Interviewer: The target is a DUF493 domain-containing protein from Bacteroidota: MEPSQFRDLLNENNAWPSVYMFKFICPSDASTIAEVKGLFQGEISDLVMRDSSNGNYVSITIKTRVHDAGEVITYYEKASHIKGLMAL

The starting antibody Fv, numbered sequentially along each chain, is: VH: QVQLVQSGAEVKKPGASVKVSCKASGYVFFLHAIHWVRQAPGQGLEWMGWISPLNGYTNYTQMFQGRVTMTRDTSISTAYMEVSRLRSDDTAVYYCARHNEGLESFFVLAVWGKGTTVTVSS VL: QSALTQPPSASGSPGQSVTISCTGTSSDVGLYDDVSWYQQHPGKAPKLMIYEVSIRPSGVPDRFSGSKSGNTASLTVSGLQAEDEADYYCSSDTELFTLVFGGGTKLTVL

Predicted structure:
């Protein structure tokens, strides 16, 4: 899906500004987890982490206020540079 | 609807490489990992690895270390799997599959391609 | 990582119940809630029948059920029908963030 198509979906399903929920999965690794948290410095309104059933990976749910669809897309672009991170 | 469309059958000689494609549609491609699973004739399912389309990160089973490369092109929503230094025992149907929705379902393969038959013969 | 252990075959008559076992370790099946079951008819891709030990995806009949005790998961098919004749595979994730399948069970409906 192209970025403009994703922007349109975000605008159709959200009213801005709003609290947006990001979900990620990564290896259970302190440095990777710190990188994910660092993407959202000062902006996190809620953070939840859960170990996988096997303990080798962690899910990270971050709620943060975003002002438009472009800000959501920017967070995903930044996240794409974190090795081992998956978005959901 | 969600679909995974795989490339056509391949016939290769030992020592060659094969690259299978898996084109996704009906969902936001970068939000779901693609898994690759193979099945030799008369044998069971064998998981090969997964790729994250977000950043291209991969995890492969030990058996394929150094011989498997998984890639993707997000601009055309397509994942690729390449096996190098092919042996006759690499003859199999190769499937791509996408996991189910939700965090606990990463290893739950809900959507499957129809498979790509790769035959390695001298 | 070795394959999960399944019986190579199982059988039952129409209307009967059959249970297929899937035995792993504390590093896979025993690490709660990530067991899935797949049905495969000849020449077809696998179809997800059960995930998270016991959950049926939409469209899967309720005569398919799953459970787990310790390192052994089970698929129970009740009210056997001819169409249930297929290969069945279990799967589990592992400590290494990888997936492992069982060796498969050929279910024959007599």
């Amino acid at each position: 899906m192209e970025p403009s198509q994703f922007r349109d979906l975000l605008n159709e399903n959200n009213a801005w500004p709003s609290v947006y929920m990001f979900k990620f999965i990564c290896p259970s690794d302190a440095s990777t987890i710190a990188e994910v948290k660092g993407l959202f410095q000062g902006e996190i309104s809620d953070l939840v982490m859960r170990d996988s059933s096997n303990g080798n990976y962690v899910s990270i749910t971050i709620k943060t206020r975003v002002h438009d669809a472009g800000e959501v897309i920017t967070y995903y672009e930044k996240a794409s540079h974190i090795k081992g991170l998956m978005a959901l | 609807q969600v679909q995974l469309v795989q490339s056509g059958a391949e016939v290769k000689k030992p020592g060659a490489s094969v690259k299978v494609s898996c084109k996704a549609s009906g969902y936001v491609f970068f939000l779901h990992a693609i898994h690759w699973v193979r099945q030799a004739p008369g044998q069971g399912l064998e998981w090969m690895g997964w790729i994250s389309p977000l950043n291209g990160y991969t995890n492969y089973t030990q058996m394929f270390q150094g011989r498997v490369t998984m890639t993707r092109d997000t601009s055309i929503s397509t994942a690729y799997m390449e096996v190098s230094r092919l042996r006759s025992d690499d003859t199999a149907v190769y499937y791509c599959a996408r996991h189910n929705e939700g965090l606990e379902s990463f290893f739950v393969l809900a959507v499957w391609g129809k498979g790509t038959t790769v035959t390695v013969s001298s | 990582q070795s394959a999960l252990t399944q019986p190579p075959s199982a059988s039952g008559s129409p209307g009967q119940s059959v249970t297929i076992s899937c035995t792993g370790t504390s590093s896979d099946v025993g690490l709660y809630d990530d067991v899935s079951w797949y049905q495969q008819h000849p020449g077809k891709a696998p179809k997800l029948m059960i995930y998270e030990v016991s959950i049926r995806p939409s469209g899967v009949p309720d005569r398919f059920s799953g459970s787990k005790s310790g390192n052994t998961a089970s698929l129970t098919v009740s009210g056997l029908q001819a169409e249930d004749e297929a290969d069945y595979y279990c799967s589990s994730d592992t400590e290494l963030f990888t997936l492992v399948f069982g060796g498969g069970t050929k279910l024959t409906v007599l």

All structures and binding outcomes here are computational estimates, and none has been measured.

Is light Leu96Ser something I'd regret ordering, binding-wise?

Designer: No, it improves predicted binding and becomes the running best. Light Leu96, in CDR-L3, only grazes target Asn56, and serine makes no lasting contact. The contacts don't explain the gain, though a small polar residue may suit a position with little to bury.

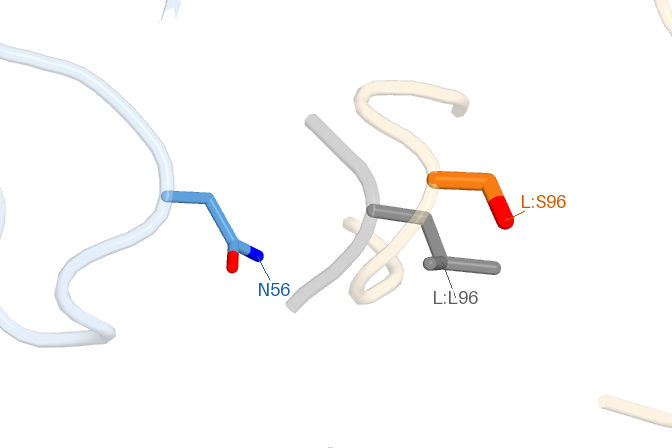
Light Leu96Ser beside target Asn56, with the old side chain gray, the new one orange and the target blue. The close-ups each come from a single predicted structure, whose polar contacts are dashed; the text goes by what most predictions agree on, which may be fewer bonds.

Interviewer: Does heavy Leu54Tyr/Asn55Asp with light Asp33Thr impair binding?

Designer: Yes, predicted binding is severely impaired. In CDR-H2, heavy Leu54 and Asn55 rest against target Ser80, and Asn55 hydrogen-bonds to the backbone of target Ile82 and Leu85. Light Asp33 has no stable contact. The variant cannot be placed reliably, so the cause is uncertain, but aspartate lacks the amide that lets asparagine donate hydrogen bonds.

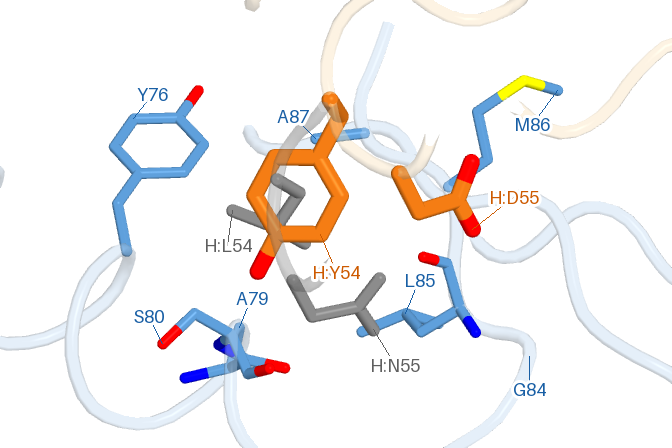
Heavy Leu54Tyr/Asn55Asp near target Ser80, Leu85 and Met86.

Interviewer: Rank heavy Tyr27Leu/Leu103Met with light Tyr32Trp against the running best: which binds more strongly?

Designer: The running best, by a wide predicted margin. There, heavy Tyr27 brushes target Met1, heavy Leu103 in CDR-H3 lies against target Arg50, and light Tyr32 meets target Ser53. The variant has no dependable pose, and no single substitution can be blamed.

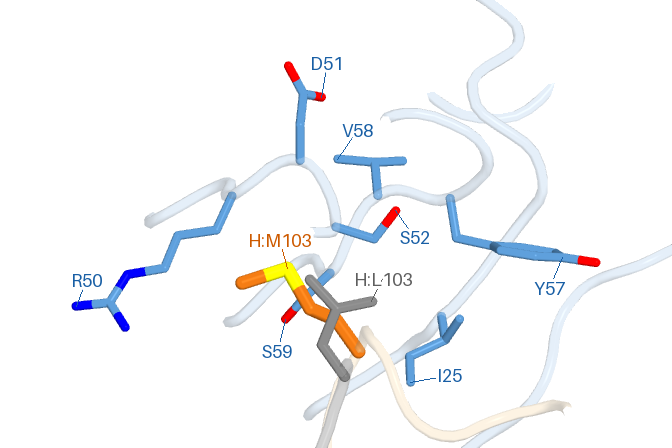
Heavy Leu103Met near target Ile25, Arg50 and Ser59.

Interviewer: Good or bad for binding: heavy Leu31Met/Tyr57Glu with light Phe97Met?

Designer: Good, with a large predicted gain, so this becomes the running best. Heavy Met31 in CDR-H1 keeps leucine's contact with target Tyr76 and adds target Leu10. Heavy Glu57 stays against target Gly84 and gains a hydrogen bond to its backbone. Light Met97 keeps target Tyr57 but trades target Met86 for Ile25, Cys26 and Pro27.

The pose shifts, bringing heavy Val28, Phe29 and His32 onto target Leu10, Phe6 and Leu88, respectively. Flexible methionines may fit these nonpolar patches better, but the credit belongs to the set.

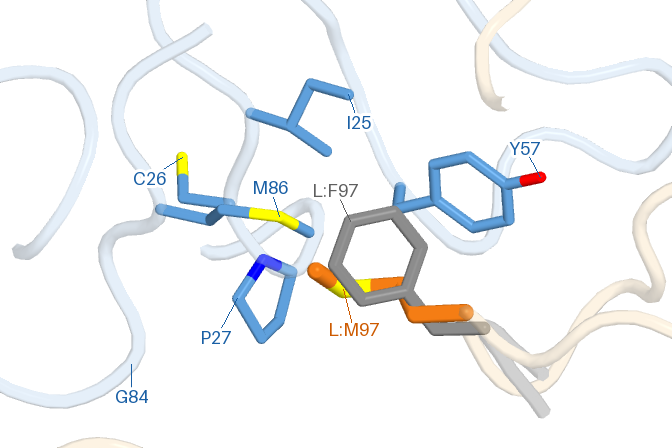
Light Phe97Met near target Ile25, Pro27 and Tyr57, with the old binder laid onto the new pose.

Interviewer: Is it true that heavy Ala33Pro would leave binding unaffected?

Designer: No, binding is predicted to drop. Proline keeps alanine's contact with target Met86 and adds target Leu88, but heavy Val28 and Met31 lose target Leu10, and heavy Phe29 loses target Phe6. The rigid ring may distort CDR-H1.

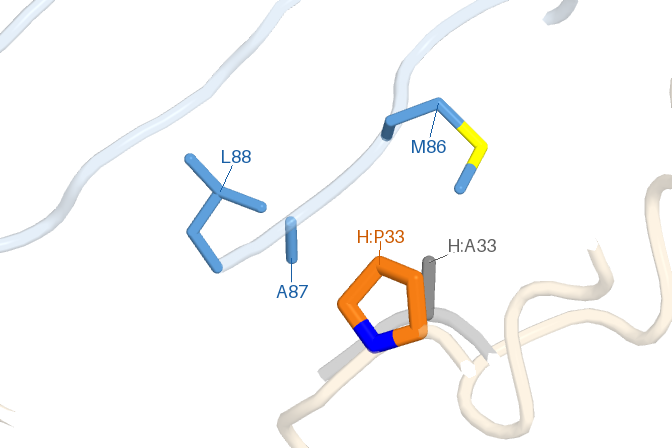
Heavy Ala33Pro beside target Met86, Ala87 and Leu88.

Interviewer: Would I regret ordering heavy Ala33Pro with light Thr94Ala?

Designer: Probably; predicted binding gets much worse. Proline brings the same CDR-H1 losses, and light position 94 gives up its backbone hydrogen bond to target Tyr57. The drop exceeds that for proline alone, suggesting that threonine helps position the CDR-L3 backbone.

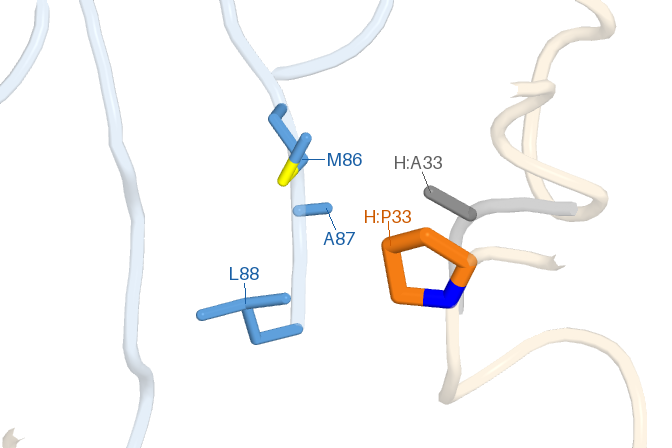
Heavy Ala33Pro with target Met86, Ala87 and Leu88.

Interviewer: Does heavy Tyr27Arg impair binding?

Designer: Yes, the predicted loss is large. Tyrosine only skims target Leu9, whereas arginine forms a salt bridge with target Glu12. However, the pose moves and heavy Val28 loses target Phe6, Leu9 and Leu10. The charge pair apparently cannot repay that hydrophobic packing.

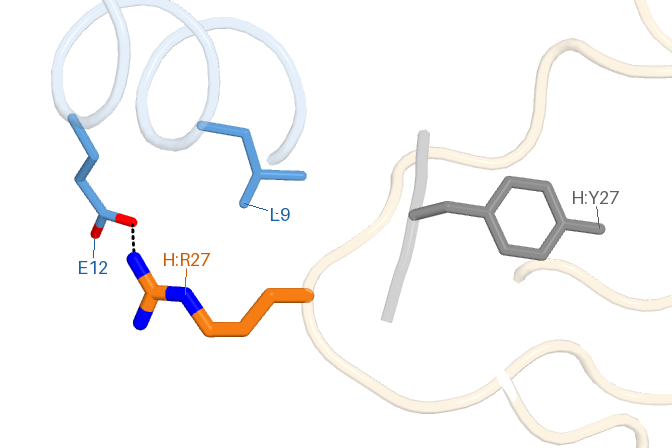
Heavy Tyr27Arg near target Leu9 and Glu12, with the old binder laid onto the new pose.

Interviewer: Which binds more strongly, heavy Phe29Leu or the running best?

Designer: The running best is predicted to be stronger. Heavy Phe29 sits against target Phe6, while leucine finds no steady partner. The binder shifts, and heavy Phe30 loses target Phe6 and Tyr76. The larger aromatic side chain may help seat CDR-H1 against these helical residues.

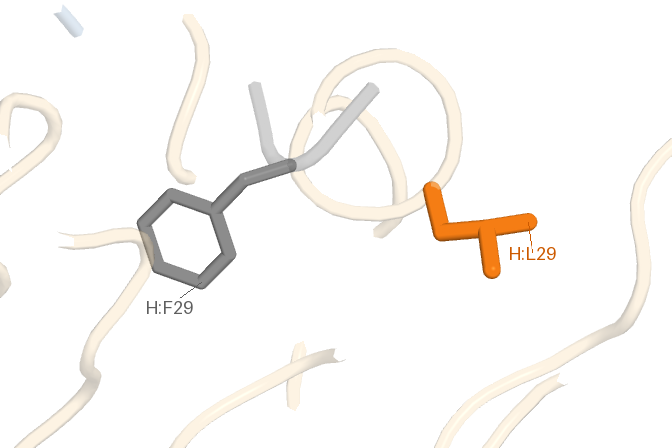
Heavy Phe29Leu, with the old binder laid onto the new pose and no target residue close enough to draw.

Interviewer: Good or bad for binding: heavy His32Gly?

Designer: Bad, according to the prediction. Histidine's packing against target Leu88 gives way to a backbone-to-backbone hydrogen bond with target Ala87. As the pose changes, heavy Val28 loses target Leu9 and Leu10, and heavy Phe29 loses target Phe6. Here the new bond seems insufficient compensation.

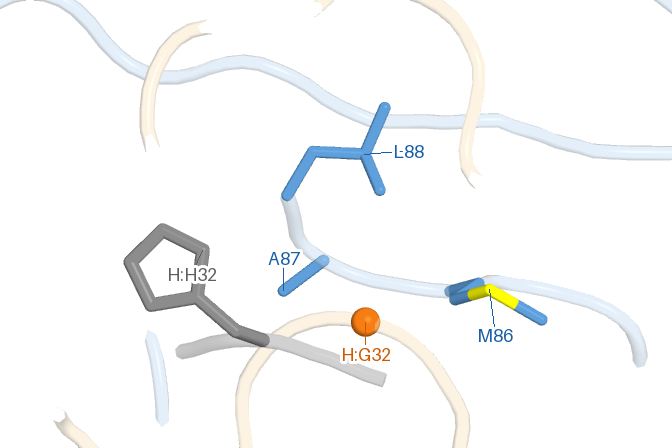
Heavy His32Gly beside target Met86, Ala87 and Leu88.

Interviewer: Is it true that heavy Ala33Pro/Glu104Asp would leave binding unaffected?

Designer: No, computed binding drops. Proline again adds target Leu88 while CDR-H1 loses other contacts. In CDR-H3, heavy Glu104 forms a salt bridge with target Arg50, which the shorter aspartate scarcely reaches. Proline alone also does worse, so aspartate's share is unclear.

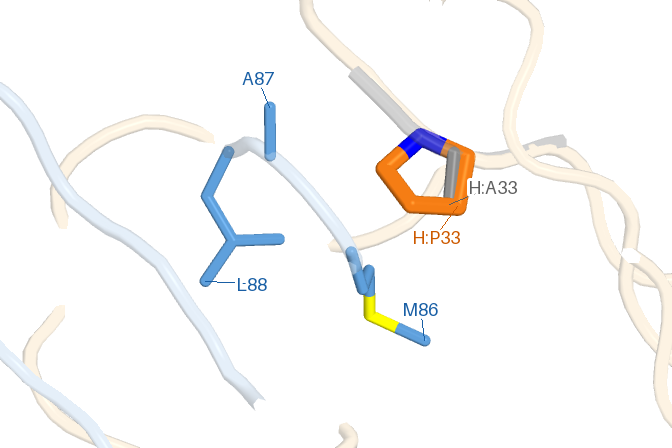
Heavy Ala33Pro near target Met86, Ala87 and Leu88.

Interviewer: Is heavy Gly26Arg/Tyr27Ser with light Glu95Gln something I'd regret ordering?

Designer: Probably; predicted binding falls sharply. Light Glu95 hydrogen-bonds to target Ser52 and the backbone of target Ser53, Asn54 and Asn56, whereas glutamine merely rests against Asn56. A carboxylate may suit that loop better. The heavy positions make little contact before or after, but neighboring CDR-H1 packing is lost as the pose shifts, so either chain could be responsible.

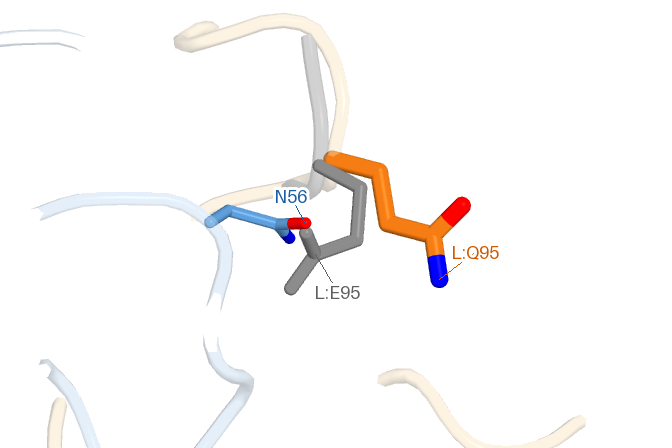
Light Glu95Gln beside target Asn56, with the old binder laid onto the new pose.

Interviewer: Does heavy Tyr27Trp/Phe30Ala/Glu101Gly impair binding?

Designer: Yes, modelled binding is greatly impaired. Heavy Phe30 nestles against target Glu2, Phe6 and Tyr76, while alanine only grazes target Ala87. Heavy positions 27 and 101 touch the target lightly either way. Losing the ring is a plausible cause, though it isn't isolated.

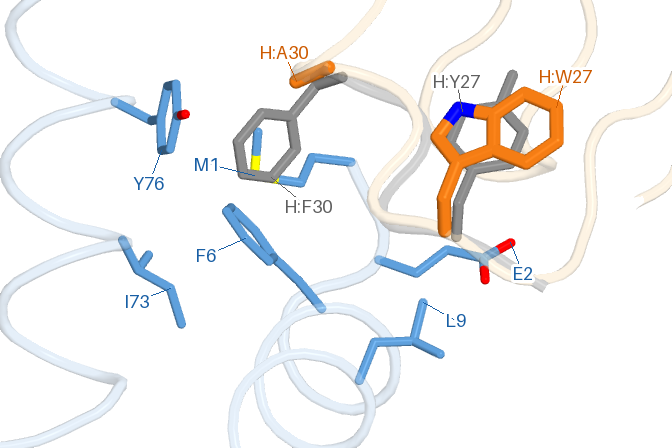
Heavy Tyr27Trp/Phe30Ala near target Phe6, Leu9 and Tyr76.

Interviewer: How does heavy His32Gly with light Glu95Lys rank against the running best?

Designer: The running best is expected to bind more strongly. Glycine again exchanges target Leu88 for the bond to target Ala87. Lysine loses glutamate's side-chain hydrogen bonds, though it touches target Asn54 and its backbone bonds to target Asn56. Glycine alone also loses ground, so lysine's effect is uncertain.

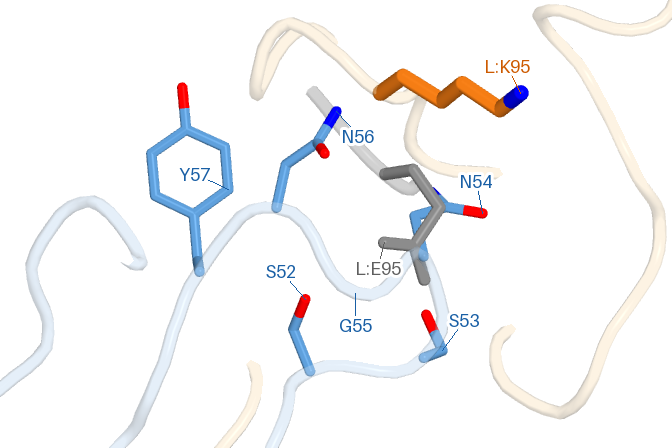
Light Glu95Lys beside target Ser52 through Tyr57.

Interviewer: Good or bad for binding: heavy Ser52Ile with light Asp93Trp?

Designer: Very bad for predicted binding. Heavy Ser52 in CDR-H2 lies against target Met86, and light Asp93 in CDR-L3 hydrogen-bonds to target Tyr57. Bulkier nonpolar replacements might crowd either site, but the variant has no trustworthy pose to show it.

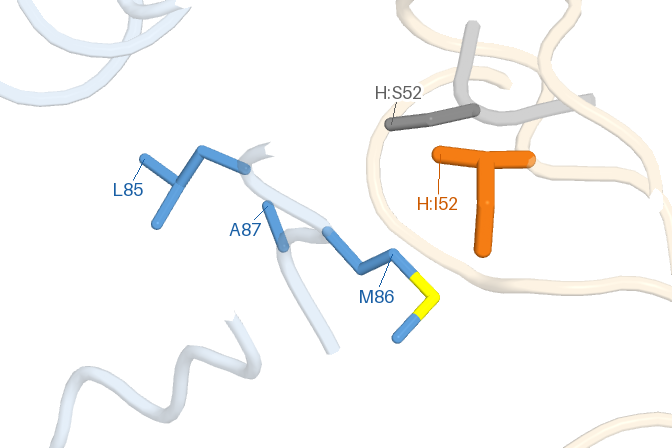
Heavy Ser52Ile near target Leu85, Met86 and Ala87.

Interviewer: Is it true that heavy His32Gly/Ser52Asn would leave binding unaffected?

Designer: No, predicted binding rises, and this becomes the running best. Heavy Gly32 bonds to the backbone of target Ala87, again with a shifted pose and lost CDR-H1 packing, while heavy Met31 takes over target Leu88. Heavy Asn52 keeps serine's contact with target Met86 and adds a hydrogen bond to the backbone of target Leu85.

Since glycine alone does worse, asparagine makes the difference in this background. Together they may hold the target strand on both sides of Met86.

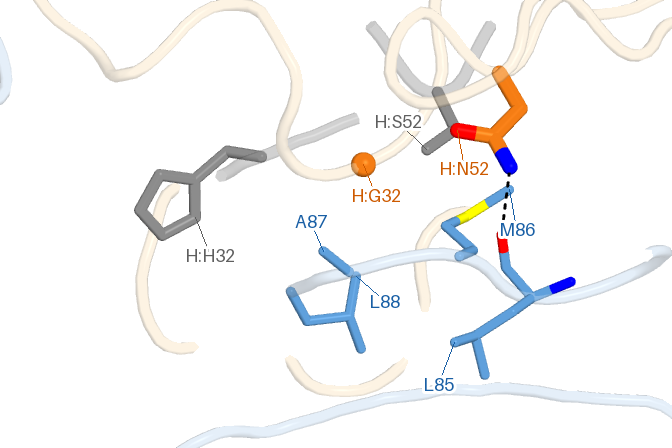
Heavy His32Gly/Ser52Asn along target Leu85 through Leu88.

Interviewer: Would I regret ordering heavy Gly32Phe with light Met97Tyr?

Designer: Probably; binding is predicted to be far weaker. Phenylalanine loses glycine's backbone bond to target Ala87, while light Tyr97, like methionine, contacts target Tyr57. Heavy Ala33 also loses target Met86, and heavy Glu104 loses its salt bridges with target Lys23 and Arg50. Either added ring might disturb the fit.

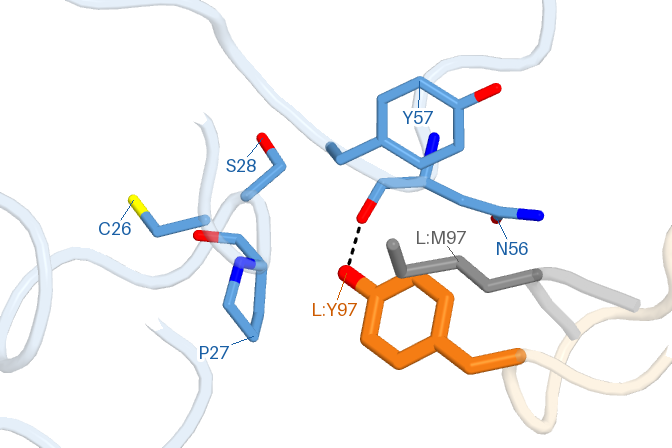
Light Met97Tyr near target Pro27, Asn56 and Tyr57.

Interviewer: Does heavy Phe107Leu with light Asp33Asn/Ser96Asn impair binding?

Designer: No; predicted binding is about the same, and the running best stays. Heavy position 107 loses target Tyr57, as does light Asp33's fellow light-chain residue Asp93. Light Asn33 in CDR-L1 settles against target Ser53, which aspartate only brushes, and light position 96 still has no steady partner. Small gains and losses may cancel.

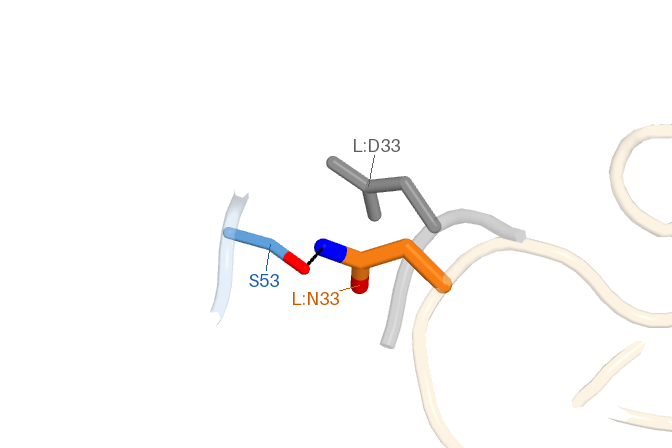
Light Asp33Asn beside target Ser53.

Interviewer: Which design is best overall?

Designer: The one with heavy Leu31Met/His32Gly/Ser52Asn/Tyr57Glu and light Leu96Ser/Phe97Met. It is predicted to bind far better than the start, with a confidently modelled interface: VH: QVQLVQSGAEVKKPGASVKVSCKASGYVFFMGAIHWVRQAPGQGLEWMGWINPLNGETNYTQMFQGRVTMTRDTSISTAYMEVSRLRSDDTAVYYCARHNEGLESFFVLAVWGKGTTVTVSS VL: QSALTQPPSASGSPGQSVTISCTGTSSDVGLYDDVSWYQQHPGKAPKLMIYEVSIRPSGVPDRFSGSKSGNTASLTVSGLQAEDEADYYCSSDTESMTLVFGGGTKLTVL

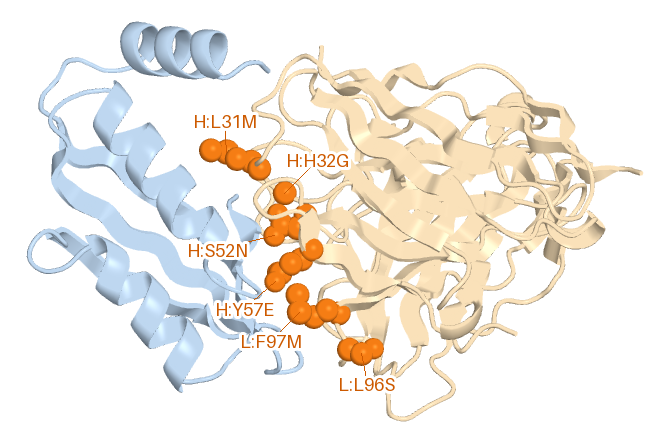
The final complex, with the target pale blue, the binder pale orange and side chains that differ from the start as orange spheres.

Interviewer: What does this target want from a binder?

Designer: The predictions favor hydrogen bonds to the target backbone from Gly84 to Ala87. These come from glutamate at heavy 57, asparagines at heavy 52 and 55, and glycine at heavy 32, which helps only when paired with Asn52 among these variants. Nonpolar heavy Ala33, Trp50 and Phe106 surround target Met86.

They also favor hydrophobic cover for target Phe6 and Tyr76, supplied by heavy Val28, aromatic Phe30 and flexible Met31. Acidic heavy Glu104 reaches target Lys23 and Arg50. Polar light Asp93, Thr94 and Glu95, together with light Met97, engage target Asn54, Asn56 and Tyr57, while light 96 does better as serine than as leucine.

The predictions argue against proline at heavy 33, arginine at heavy 27 and leucine at heavy 29. Less certainly, since the substitutions come in groups, they discourage shrinking heavy Phe30 or placing bulky nonpolar side chains at heavy 32, heavy 52 or light 93. A new contact has to be weighed against the packing lost around it.